The target is a DUF6508 domain-containing protein from Frigoribacterium, and the sequence used here may represent just one domain of it. The binding site spans helical residues such as Trp82, Arg89, Phe119 and Glu126, a strand running from Gln52 to Arg54, and loop residues including Arg47, Met55 and Ser120.

Target sequence: MDDRETDDRILKALAAVTGEQRRALEQARDAVAPREASFGEWHGGQRGANGQIRMPWATSGPELTLAVEAAEAAGLLVPFPWTTWERGRAYLSDPATWPGMTPVDGVKTFVTALRANRFSEGVLLEAADDGVLHRALEAVLEGCPDLA

The starting design, an 86-residue minibinder: LFRRIRRVLPGVSDEELREYGWFADRVIKHLRKFMHEELVVFVIDGVDADLAEFLYLVLQDHYPDYTVTLELEGNEATFTFRRKRQ

Backbone model:
Amino acid sequence: MDDRETDDRILKALAAVTGEQRRALEQARDAVAPREASFGEWHGGQRGANGQIRMPWATSGPELTLAVEAAEAAGLLVPFPWTTWERGRAYLSDPATWPGMTPVDGVKTFVTALRANRFSEGVLLEAADDGVLHRALEAVLEGCPDLA
Amino acid sequence: LFRRIRRVLPGVSDEELREYGWFADRVIKHLRKFMHEELVVFVIDGVDADLAEFLYLVLQDHYPDYTVTLELEGNEATFTFRRKRQ
């Protein structure tokens, strides 16, 4: 799928967000606002008694469920080739990129974190704990209609 | 490296290999803090033979200063990294 075609589909989805859907997205953004406590629970990653280290994995808390449900209900879980989208790696790893995040990139970053989480349990939690999930939802809301 | 992995894993689609690549990046991220040690034993659950072989090839390439061995028992992959002698 052409990058322009993908972006146009996302822009249409953003424009179609209703007032009720916008309120749910605002609730989700606020729910994942940066805080000291993690939005979930990490398992593994420490050296065990036998000297072995187990790959860390995560379970997500209720704020992440809320955010995924809000994005899904708003029609924002738009399929695209996230595995080849280079800016997504930068957004997830480098906060210096966040001020430039557009509404379309906010949707793409959210979907990237969600889809990658299927294959590496912890990507979505890390995105939330790092603050990029909150930033992505901020960017998404900037692209939604203000008035219902 | 990608072309060589494709020949070793012909039954894995290009999209699956790219997804494996995302997972390999996560593995390397979590290994980073230990990869100054002489011996590292790293265990990953839920790994089938294709993903284990992919990881083995990628980790060997990424850590040329280590001898990397893989032991797969069921869906549990154990990677042993032993620093090569100078």
């Amino acid at each position: 799928m052409d990058d322009r075609e993908t972006d146009d589909r996302i822009l249409k989805a953003l424009a179609a967000v209703t007032g009720e859907q916008r309120r749910a997205l605002e609730q989700a953004r606020d729910a994942v606002a940066p805080r000291e406590a993690s939005f979930g629970e990490w398992h593994g990653g420490q050296r065990g008694a036998n000297g072995q280290i187990r790959m860390p994995w995560a379970t997500s808390g209720p704020e992440l469920t809320l955010a995924v449900e809000a994005a899904e209900a708003a029609g924002l879980l738009v399929p695209f080739p996230w595995t080849t989208w280079e800016r997504g790696r930068a957004y997830l790893s480098d906060p210096a990129t966040w001020p430039g995040m557009t509404p379309v990139d906010g949707v793409k970053t959210f979907v990237t974190a969600l889809r990658a989480n299927r294959f590496s349990e912890g990507v979505l939690l890390e995105a939330a704990d790092d603050g990029v999930l909150h930033r992505a939802l901020e960017a998404v809301l900037e692209g939604c209609p203000d008035l219902a | 490296l990608f072309r060589r992995i494709r020949r070793v894993l012909p039954g894995v689609s290009d999209e699956e290999l790219r997804e494996y690549g995302w997972f390999a990046d996560r593995v390397i991220k979590h290994l980073r803090k230990f990869m100054h040690e002489e011996l590292v034993v790293f265990v990953i659950d839920g790994v089938d033979a294709d993903l284990a072989e992919f990881l083995y090839l990628v980790l060997q390439d990424h850590y040329p200063d280590y001898t990397v061995t893989l032991e797969l028992e069921g869906n549990e992959a154990t990677f042993t990294f032993r620093r090569k002698r100078q």

All structures and effects on binding described here come from computation, with none measured in an experiment. Each candidate is made from the working design, the best so far, and compared with it. Mutations are always in the binder.

## Candidate 1

What do Glu19→Trp, Val43→Glu and Ile44→Tyr do together?

Predicted affinity is lower. Position 19, in the binder's second helix, leaves target Phe119 for the patch around Trp82 and Thr83, and the pose shifts. Binder Trp22 loses those same two partners, suggesting that the tryptophans compete. On the binder's first strand, Glu43 gives up contact with target Arg54, while Tyr44 adds a hydrogen bond to the target's Phe119 backbone.

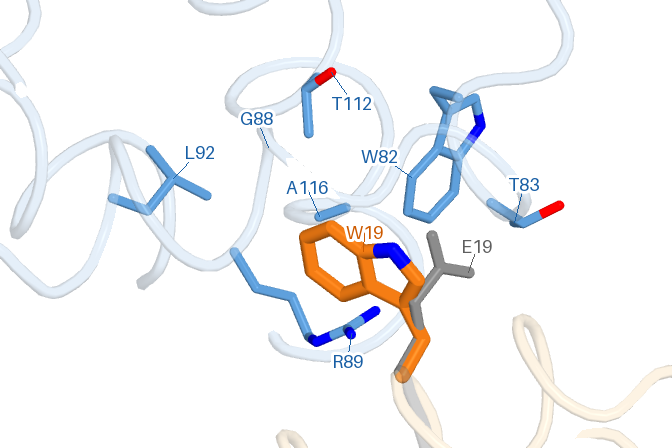
Glu19→Trp near target Trp82, Thr83 and Arg89, with the old binder laid onto the new pose, the old side chain gray, the new one orange and target residues blue. Throughout, dashed lines are the polar contacts of just the one model drawn; only those that persist from model to model count as bonds in the text.

## Candidate 2

Does Arg85→Pro matter?

Predicted binding is essentially unchanged. This loop position near the binder's end makes no lasting contact with the target as either residue. The starting design stays in place.

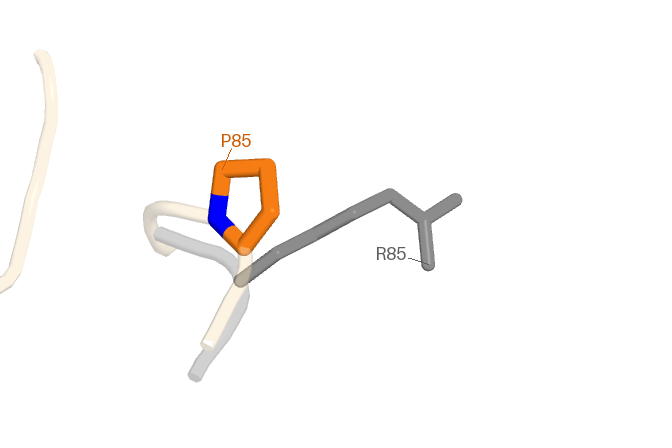
Arg85→Pro, with no target residue near enough to draw.

## Candidate 3

How does the binder fare with Trp22→Glu, Val43→Gln and Ile44→Phe?

It is predicted to bind far worse, and no reliable bound structure emerges. Binder Trp22 had nestled among target Trp82, Thr83, Arg89, Leu92, Thr112 and Ala116. A smaller, charged glutamate is probably a poor substitute on this largely nonpolar surface, though the two strand mutations beside target Met55 may contribute.

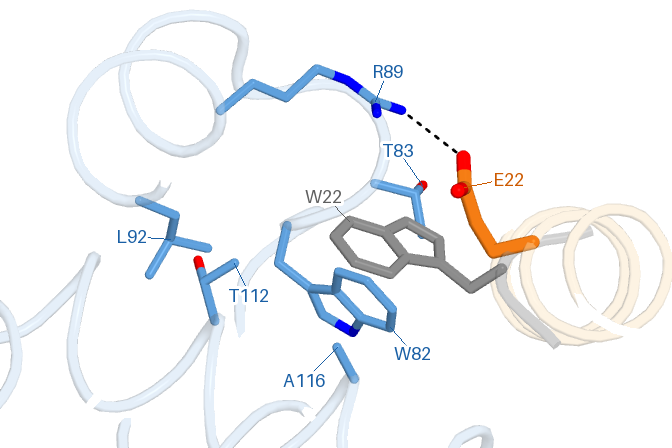
Trp22→Glu with target Trp82, Arg89, Leu92 and Ala116.

## Candidate 4

What follows from Arg26→Leu, Phe42→Arg and Glu76→Lys?

The set is predicted to impair binding severely, leaving the binder's placement uncertain. Binder Arg26 and Glu76 had formed salt bridges with target Glu126 and Arg54, respectively, and neither replacement can do so. Arginine at 42 also brings a charge where phenylalanine lay against the hydrophobic target residues Ile53 and Met55. Any of these could be responsible.

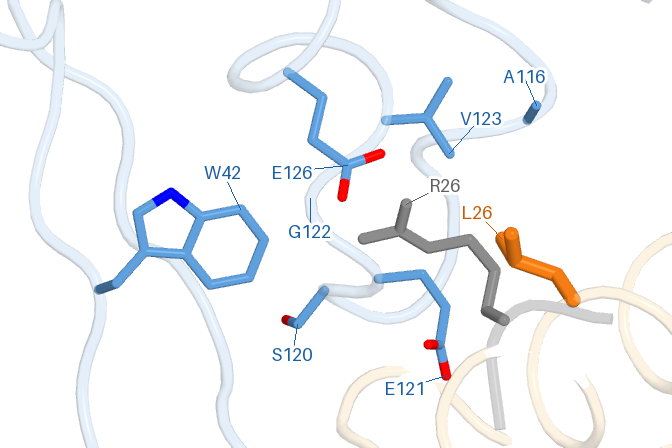
Arg26→Leu near target Ser120, Val123 and Glu126.

## Candidate 5

What is the effect of shortening a loop side chain with Glu37→Asp?

Predicted affinity holds steady. Aspartate keeps the salt bridge to target Arg47, so either acid appears able to reach it. The working design retains glutamate.

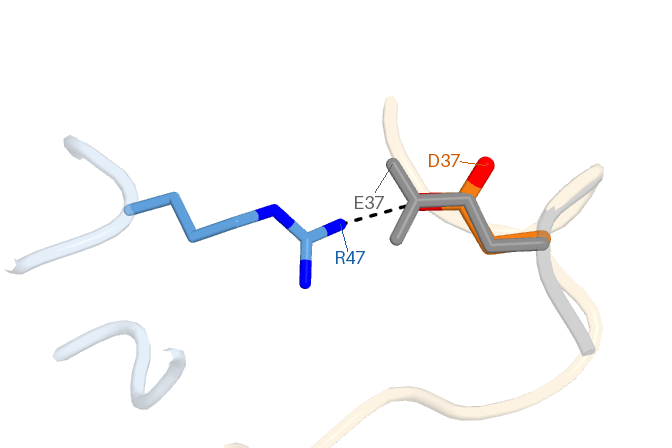
Glu37→Asp beside target Arg47.

## Candidate 6

How do Arg18→Lys, Val41→Glu and Ile44→Gln compare with the working design?

They underperform in silico. Binder Lys18 adds contact with target Thr84, and Glu41 gains a hydrogen bond to target Gln52. However, target Met55 is left only grazing Gln44, and it loses both its contact with binder Phe23 and its backbone hydrogen bond with binder Val43. Looser contact around this methionine may outweigh the gains.

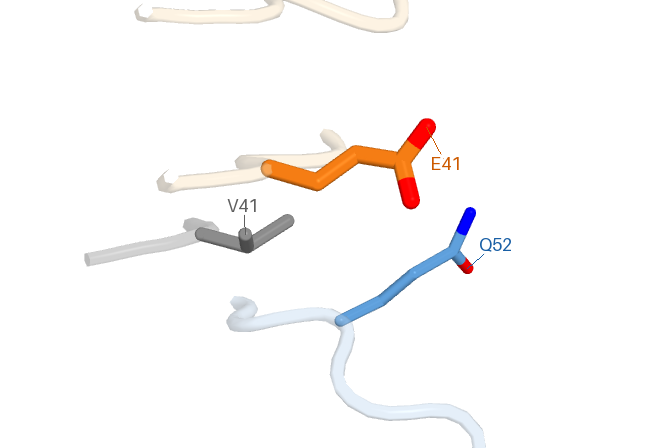
Val41→Glu beside target Gln52.

## Candidate 7

What happens with Phe23→Tyr, Ile44→Val and Glu76→Asp?

The candidate performs about equally in silico and is not kept. Tyr23 preserves contact with target Met55 and Ser120 and adds Phe119. Binder Val44 still meets target Met55, and binder Asp76 still pairs with target Arg54. Each swap conserves the basic chemistry, which plausibly explains the tie.

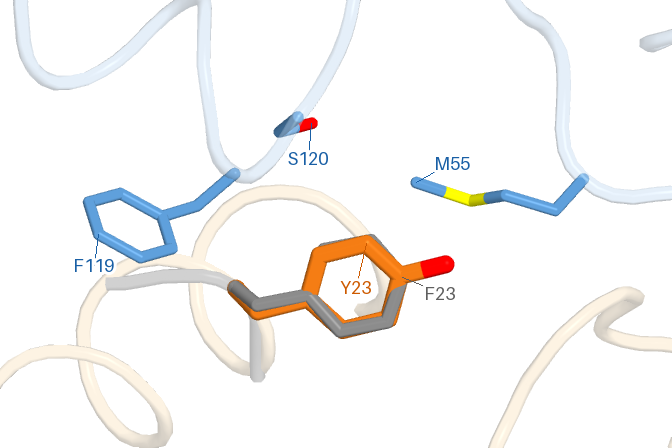
Phe23→Tyr with target Met55, Phe119 and Ser120.

## Candidate 8

What does the added hydroxyl of Phe42→Tyr do?

It is predicted to impair binding. The ring still rests against target Ile53 and Met55, but binder His30 trades target Met55 for Gly45, and binder Trp22 loses target Thr83. This single mutation suggests that a polar tip, or its extra length, is unwelcome in this hydrophobic spot.

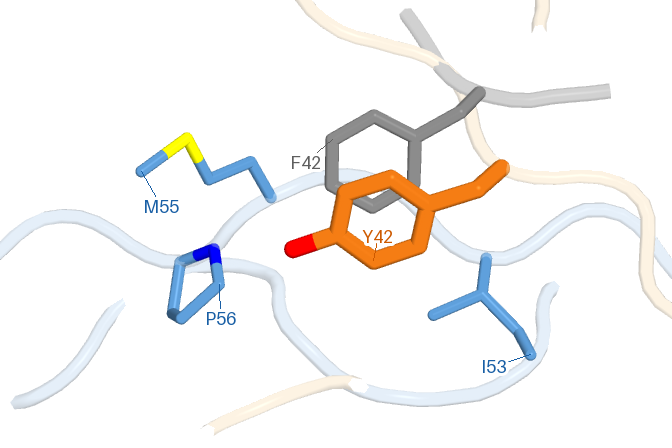
Phe42→Tyr with target Ile53, Met55 and Pro56.

## Candidate 9

Where do Arg18→Asn, Asp25→Met and Phe34→Pro leave the design?

It is expected to be a much weaker binder. Asn18 still touches target Thr83, but Met25 can only lean on target Arg89, where aspartate made a salt bridge. Pro34 loses the ring's contact with target Ile53 and may also distort the binder's helix, since proline lacks a backbone hydrogen-bond donor.

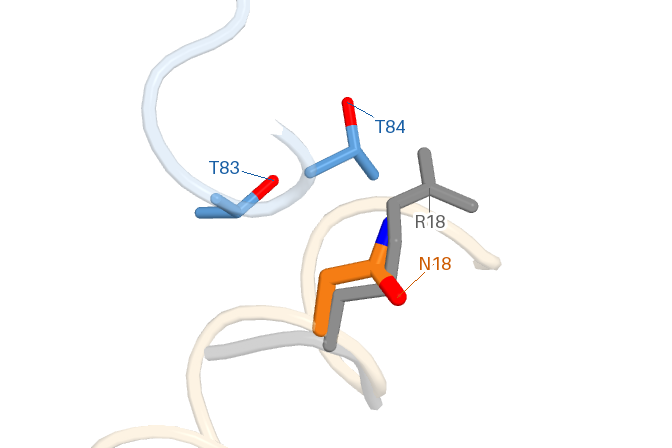
Arg18→Asn near target Thr83 and Thr84.

## Candidate 10

What comes of Glu19→Gln, Arg26→Trp and Phe42→Leu?

Predicted affinity is higher, and this becomes the working design. Trp26 gives up arginine's salt bridge to target Glu126 and hydrogen bond to Ser120, but spreads across target Trp42, Met55, Ser120, Gly122, Val123 and Glu126. Binder Gln19 and Leu42 keep their predecessors' partners, while binder Phe23 loses target Met55. The broad indole contact is the likeliest source of the gain, although it is not tested alone.

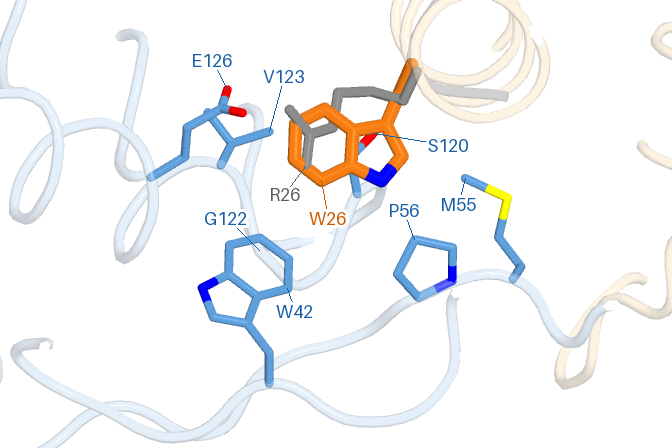
Arg26→Trp among target Trp42, Met55, Val123 and Glu126.

## Candidate 11

How does the binder respond to His30→Glu, Leu39→Ile and Ile44→Thr?

Predicted affinity is much lower. Glu30 still touches target Met55 and Pro56, but puts a negative charge near target Glu126, which probably repels it. On the binder's strand, Ile39 loses a faint contact with target Arg47, and Thr44 offers target Met55 a more polar surface. Binder Trp22 also loses a hydrogen bond to the target's Thr83 backbone.

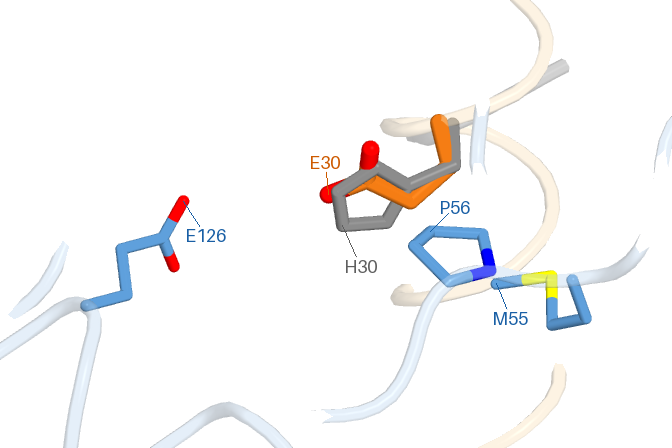
His30→Glu with target Met55, Pro56 and Glu126.

## Candidate 12

Does removing a charge with Lys33→Gln make a difference?

The candidate is predicted to bind about as well, and lysine stays. This helix residue only brushed target Gly45, so little seems to be lost when glutamine makes no persistent contact.

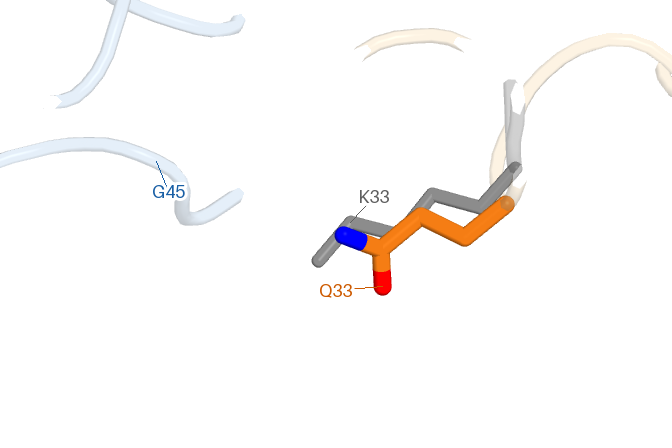
Lys33→Gln near target Gly45.

## Candidate 13

What does Glu15→Asp do in the second helix?

It leaves predicted affinity much the same and is not adopted. The shorter acid loses glutamate's hydrogen bond to target Thr83 and hardly reaches that residue, suggesting that this bond contributes little.

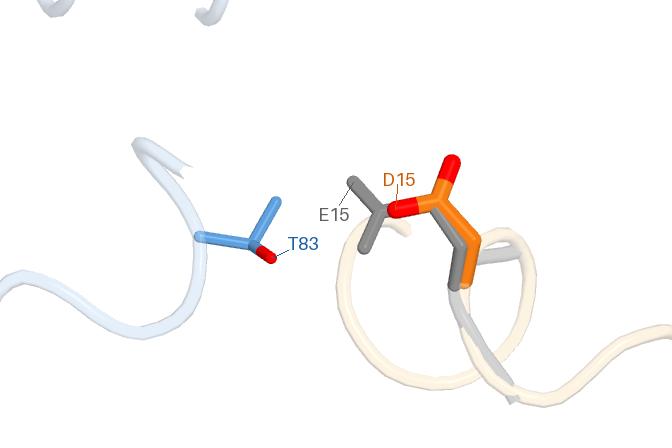
Glu15→Asp near target Thr83.

## Candidate 14

What is the result of Phe23→Gly, Val40→Glu and Ile44→Phe?

The candidate underperforms heavily in silico. Gly23 nearly abandons target Phe119 and Ser120, and glycine tends to destabilize helices. Binder Glu40 forms a salt bridge with target Arg47, but binder Glu37 loses its own, so the pairing merely moves. Phe44 maintains contact with target Met55.

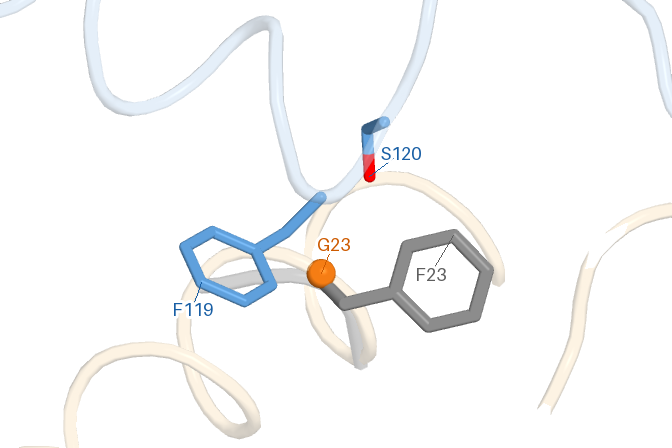
Phe23→Gly near target Phe119 and Ser120.

## Candidate 15

How do Arg18→Ile, Phe23→Leu and Phe34→His affect the interface?

The design is predicted to bind far worse. Ile18 keeps target Thr83 and Thr84, and His34 keeps target Ile53, though with a more polar ring. Leu23 only skims target Phe119 and Ser120, and binder Glu15 loses its hydrogen bond to target Thr83. Thinner contact at 23 may matter, but these changes do not clearly explain so large a drop.

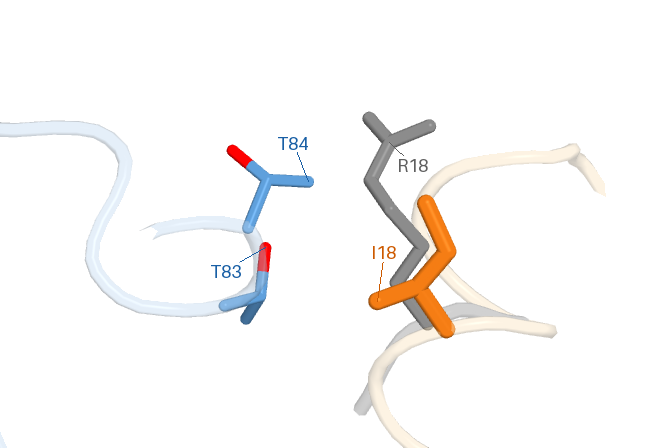
Arg18→Ile with target Thr83 and Thr84.

## Candidate 16

What happens with Phe23→Gln alone?

It is predicted to improve binding and joins the working design. Phenylalanine lay against target Phe119 and Ser120. Glutamine stays against Phe119 and adds a hydrogen bond to its backbone, which a phenyl ring cannot make and which probably explains the gain. Elsewhere, binder Lys29 settles against target Glu126, while binder Arg18 loses packing against target Thr83.

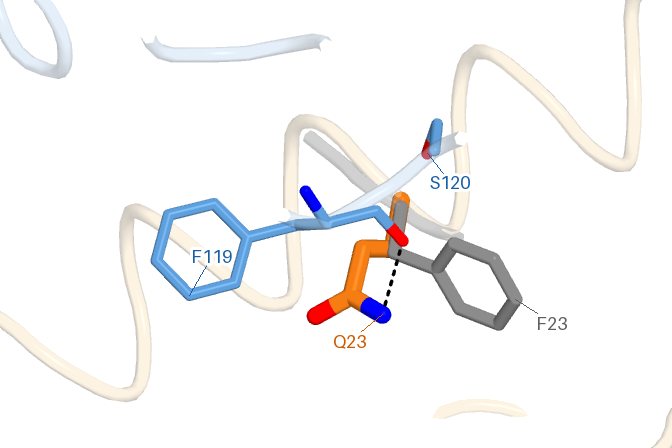
Phe23→Gln with target Phe119 and Ser120.

## Candidate 17

What do Gln23→Ala, Lys29→His and Leu42→Trp add up to?

Together they are predicted to impair binding sharply. Ala23 cannot make the hydrogen bond to the target's Phe119 backbone, and His29 reduces a salt bridge with target Glu126 to a hydrogen bond. The binder's new Trp42 reaches target Pro56 as well as Ile53 and Met55, but that extra contact evidently does not compensate, and its bulk may itself be a burden.

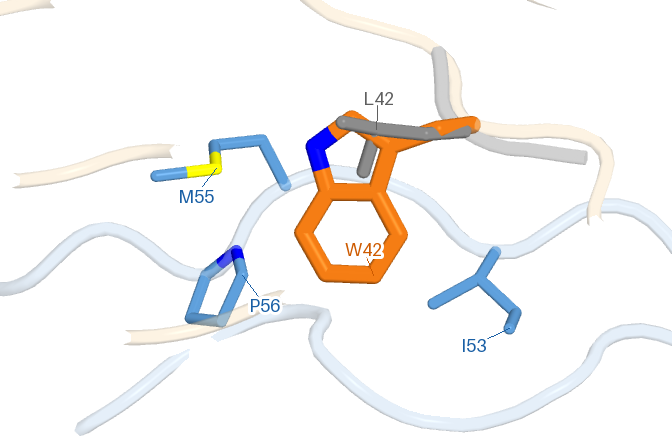
Binder Leu42→Trp with target Ile53, Met55 and Pro56.

## Candidate 18

How does the design fare with His30→Phe, Phe34→Trp and Ala52→Gly?

It is expected to be a stronger binder, and all three mutations are carried forward. Phe30 keeps target Met55 and Pro56 and adds Gly45 and Ile53. Trp34 keeps target Ile53 and extends to Arg47. Binder position 52, in the third helix, has no regular target contact before or after. Wider aromatic coverage around target Ile53 is therefore the likely benefit, though neither ring can be credited separately.

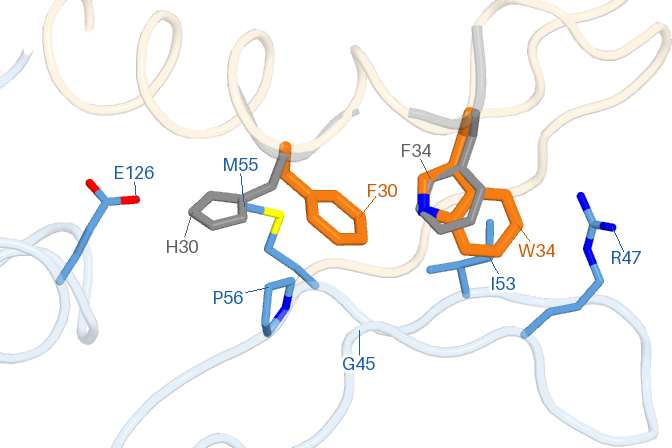
His30→Phe and Phe34→Trp with target Gly45, Arg47, Ile53, Met55 and Pro56.

## Candidate 19

What follows from Gln19→Glu, Trp26→Arg and Asp45→Gly?

Predicted affinity is far lower. Glu19 keeps target Phe119 and adds Trp82, but Arg26 holds only target Ser120 out of the broad patch that tryptophan covered. Binder Gly45 forfeits a salt bridge to target Arg54, and binder Glu15 and Trp22 lose hydrogen bonds to target Thr83. The result fits an important role for Trp26, though the lost salt bridge may share the blame.

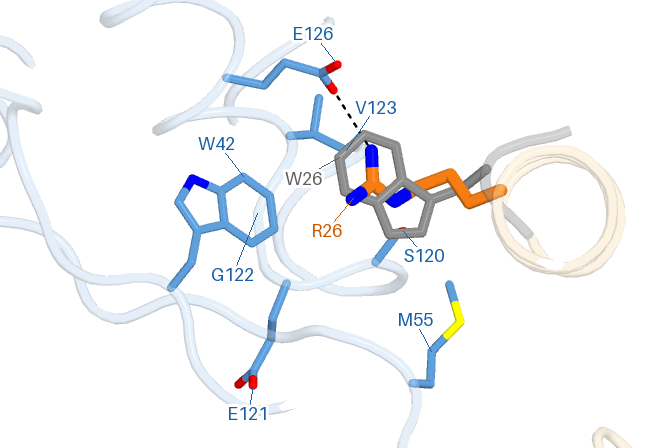
Trp26→Arg with target Trp42, Met55, Ser120 and Glu126.

## The final design

Candidate 18 is the best overall. It carries Glu19→Gln, Phe23→Gln, Arg26→Trp, His30→Phe, Phe34→Trp, Phe42→Leu and Ala52→Gly. It is predicted to bind far better than the starting design, and its interface is modelled with confidence.

Final sequence: LFRRIRRVLPGVSDEELRQYGWQADWVIKFLRKWMHEELVVLVIDGVDADLGEFLYLVLQDHYPDYTVTLELEGNEATFTFRRKRQ

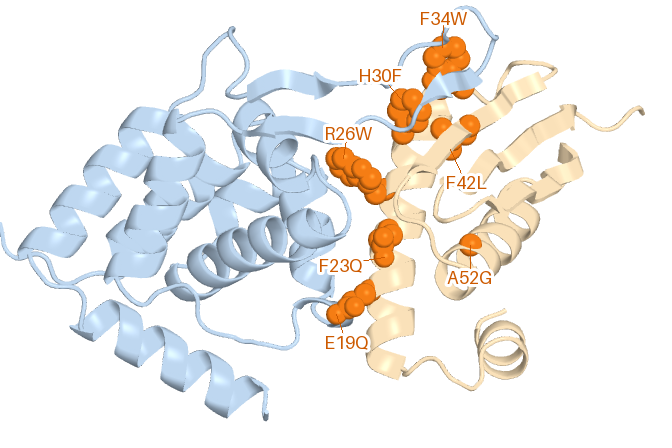
The final complex, with the target pale blue, the binder pale orange and side chains that differ from the start shown as orange spheres.

## What this target wants from a binder

The predictions favor a helix with large aromatic side chains along one face. Binder Trp22 occupies the patch around target Trp82 and Leu92, Trp26 spans from target Met55 to Val123, and Phe30 and Trp34 cover target Ile53 and its surroundings. At binder position 23 they favor glutamine, which can hydrogen-bond to the target's Phe119 backbone. This is the only predicted gain traced to a single mutation.

Beside the helix, the models favor a strand whose residues 41 and 43 pair with the target backbone at Ile53 and Met55, with moderately sized hydrophobic side chains at binder positions 42 and 44. Complementary charges surround this core: binder Asp25 meets target Arg89, binder Lys29 meets target Glu126, an acid at binder 37 meets target Arg47, and binder Asp45 and Glu76 meet target Arg54. Binder positions 15, 33 and 85 tolerate the substitutions tried.

Tyrosine at binder position 42 is disfavored even on its own. Other things to avoid are inferred from combined mutations: a tryptophan at 19 competing with Trp22, an acid at 22 or 30, glycine, alanine or leucine at 23, proline at 34, polar residues at 44, and removal of the salt bridges to target Arg54 and Arg89.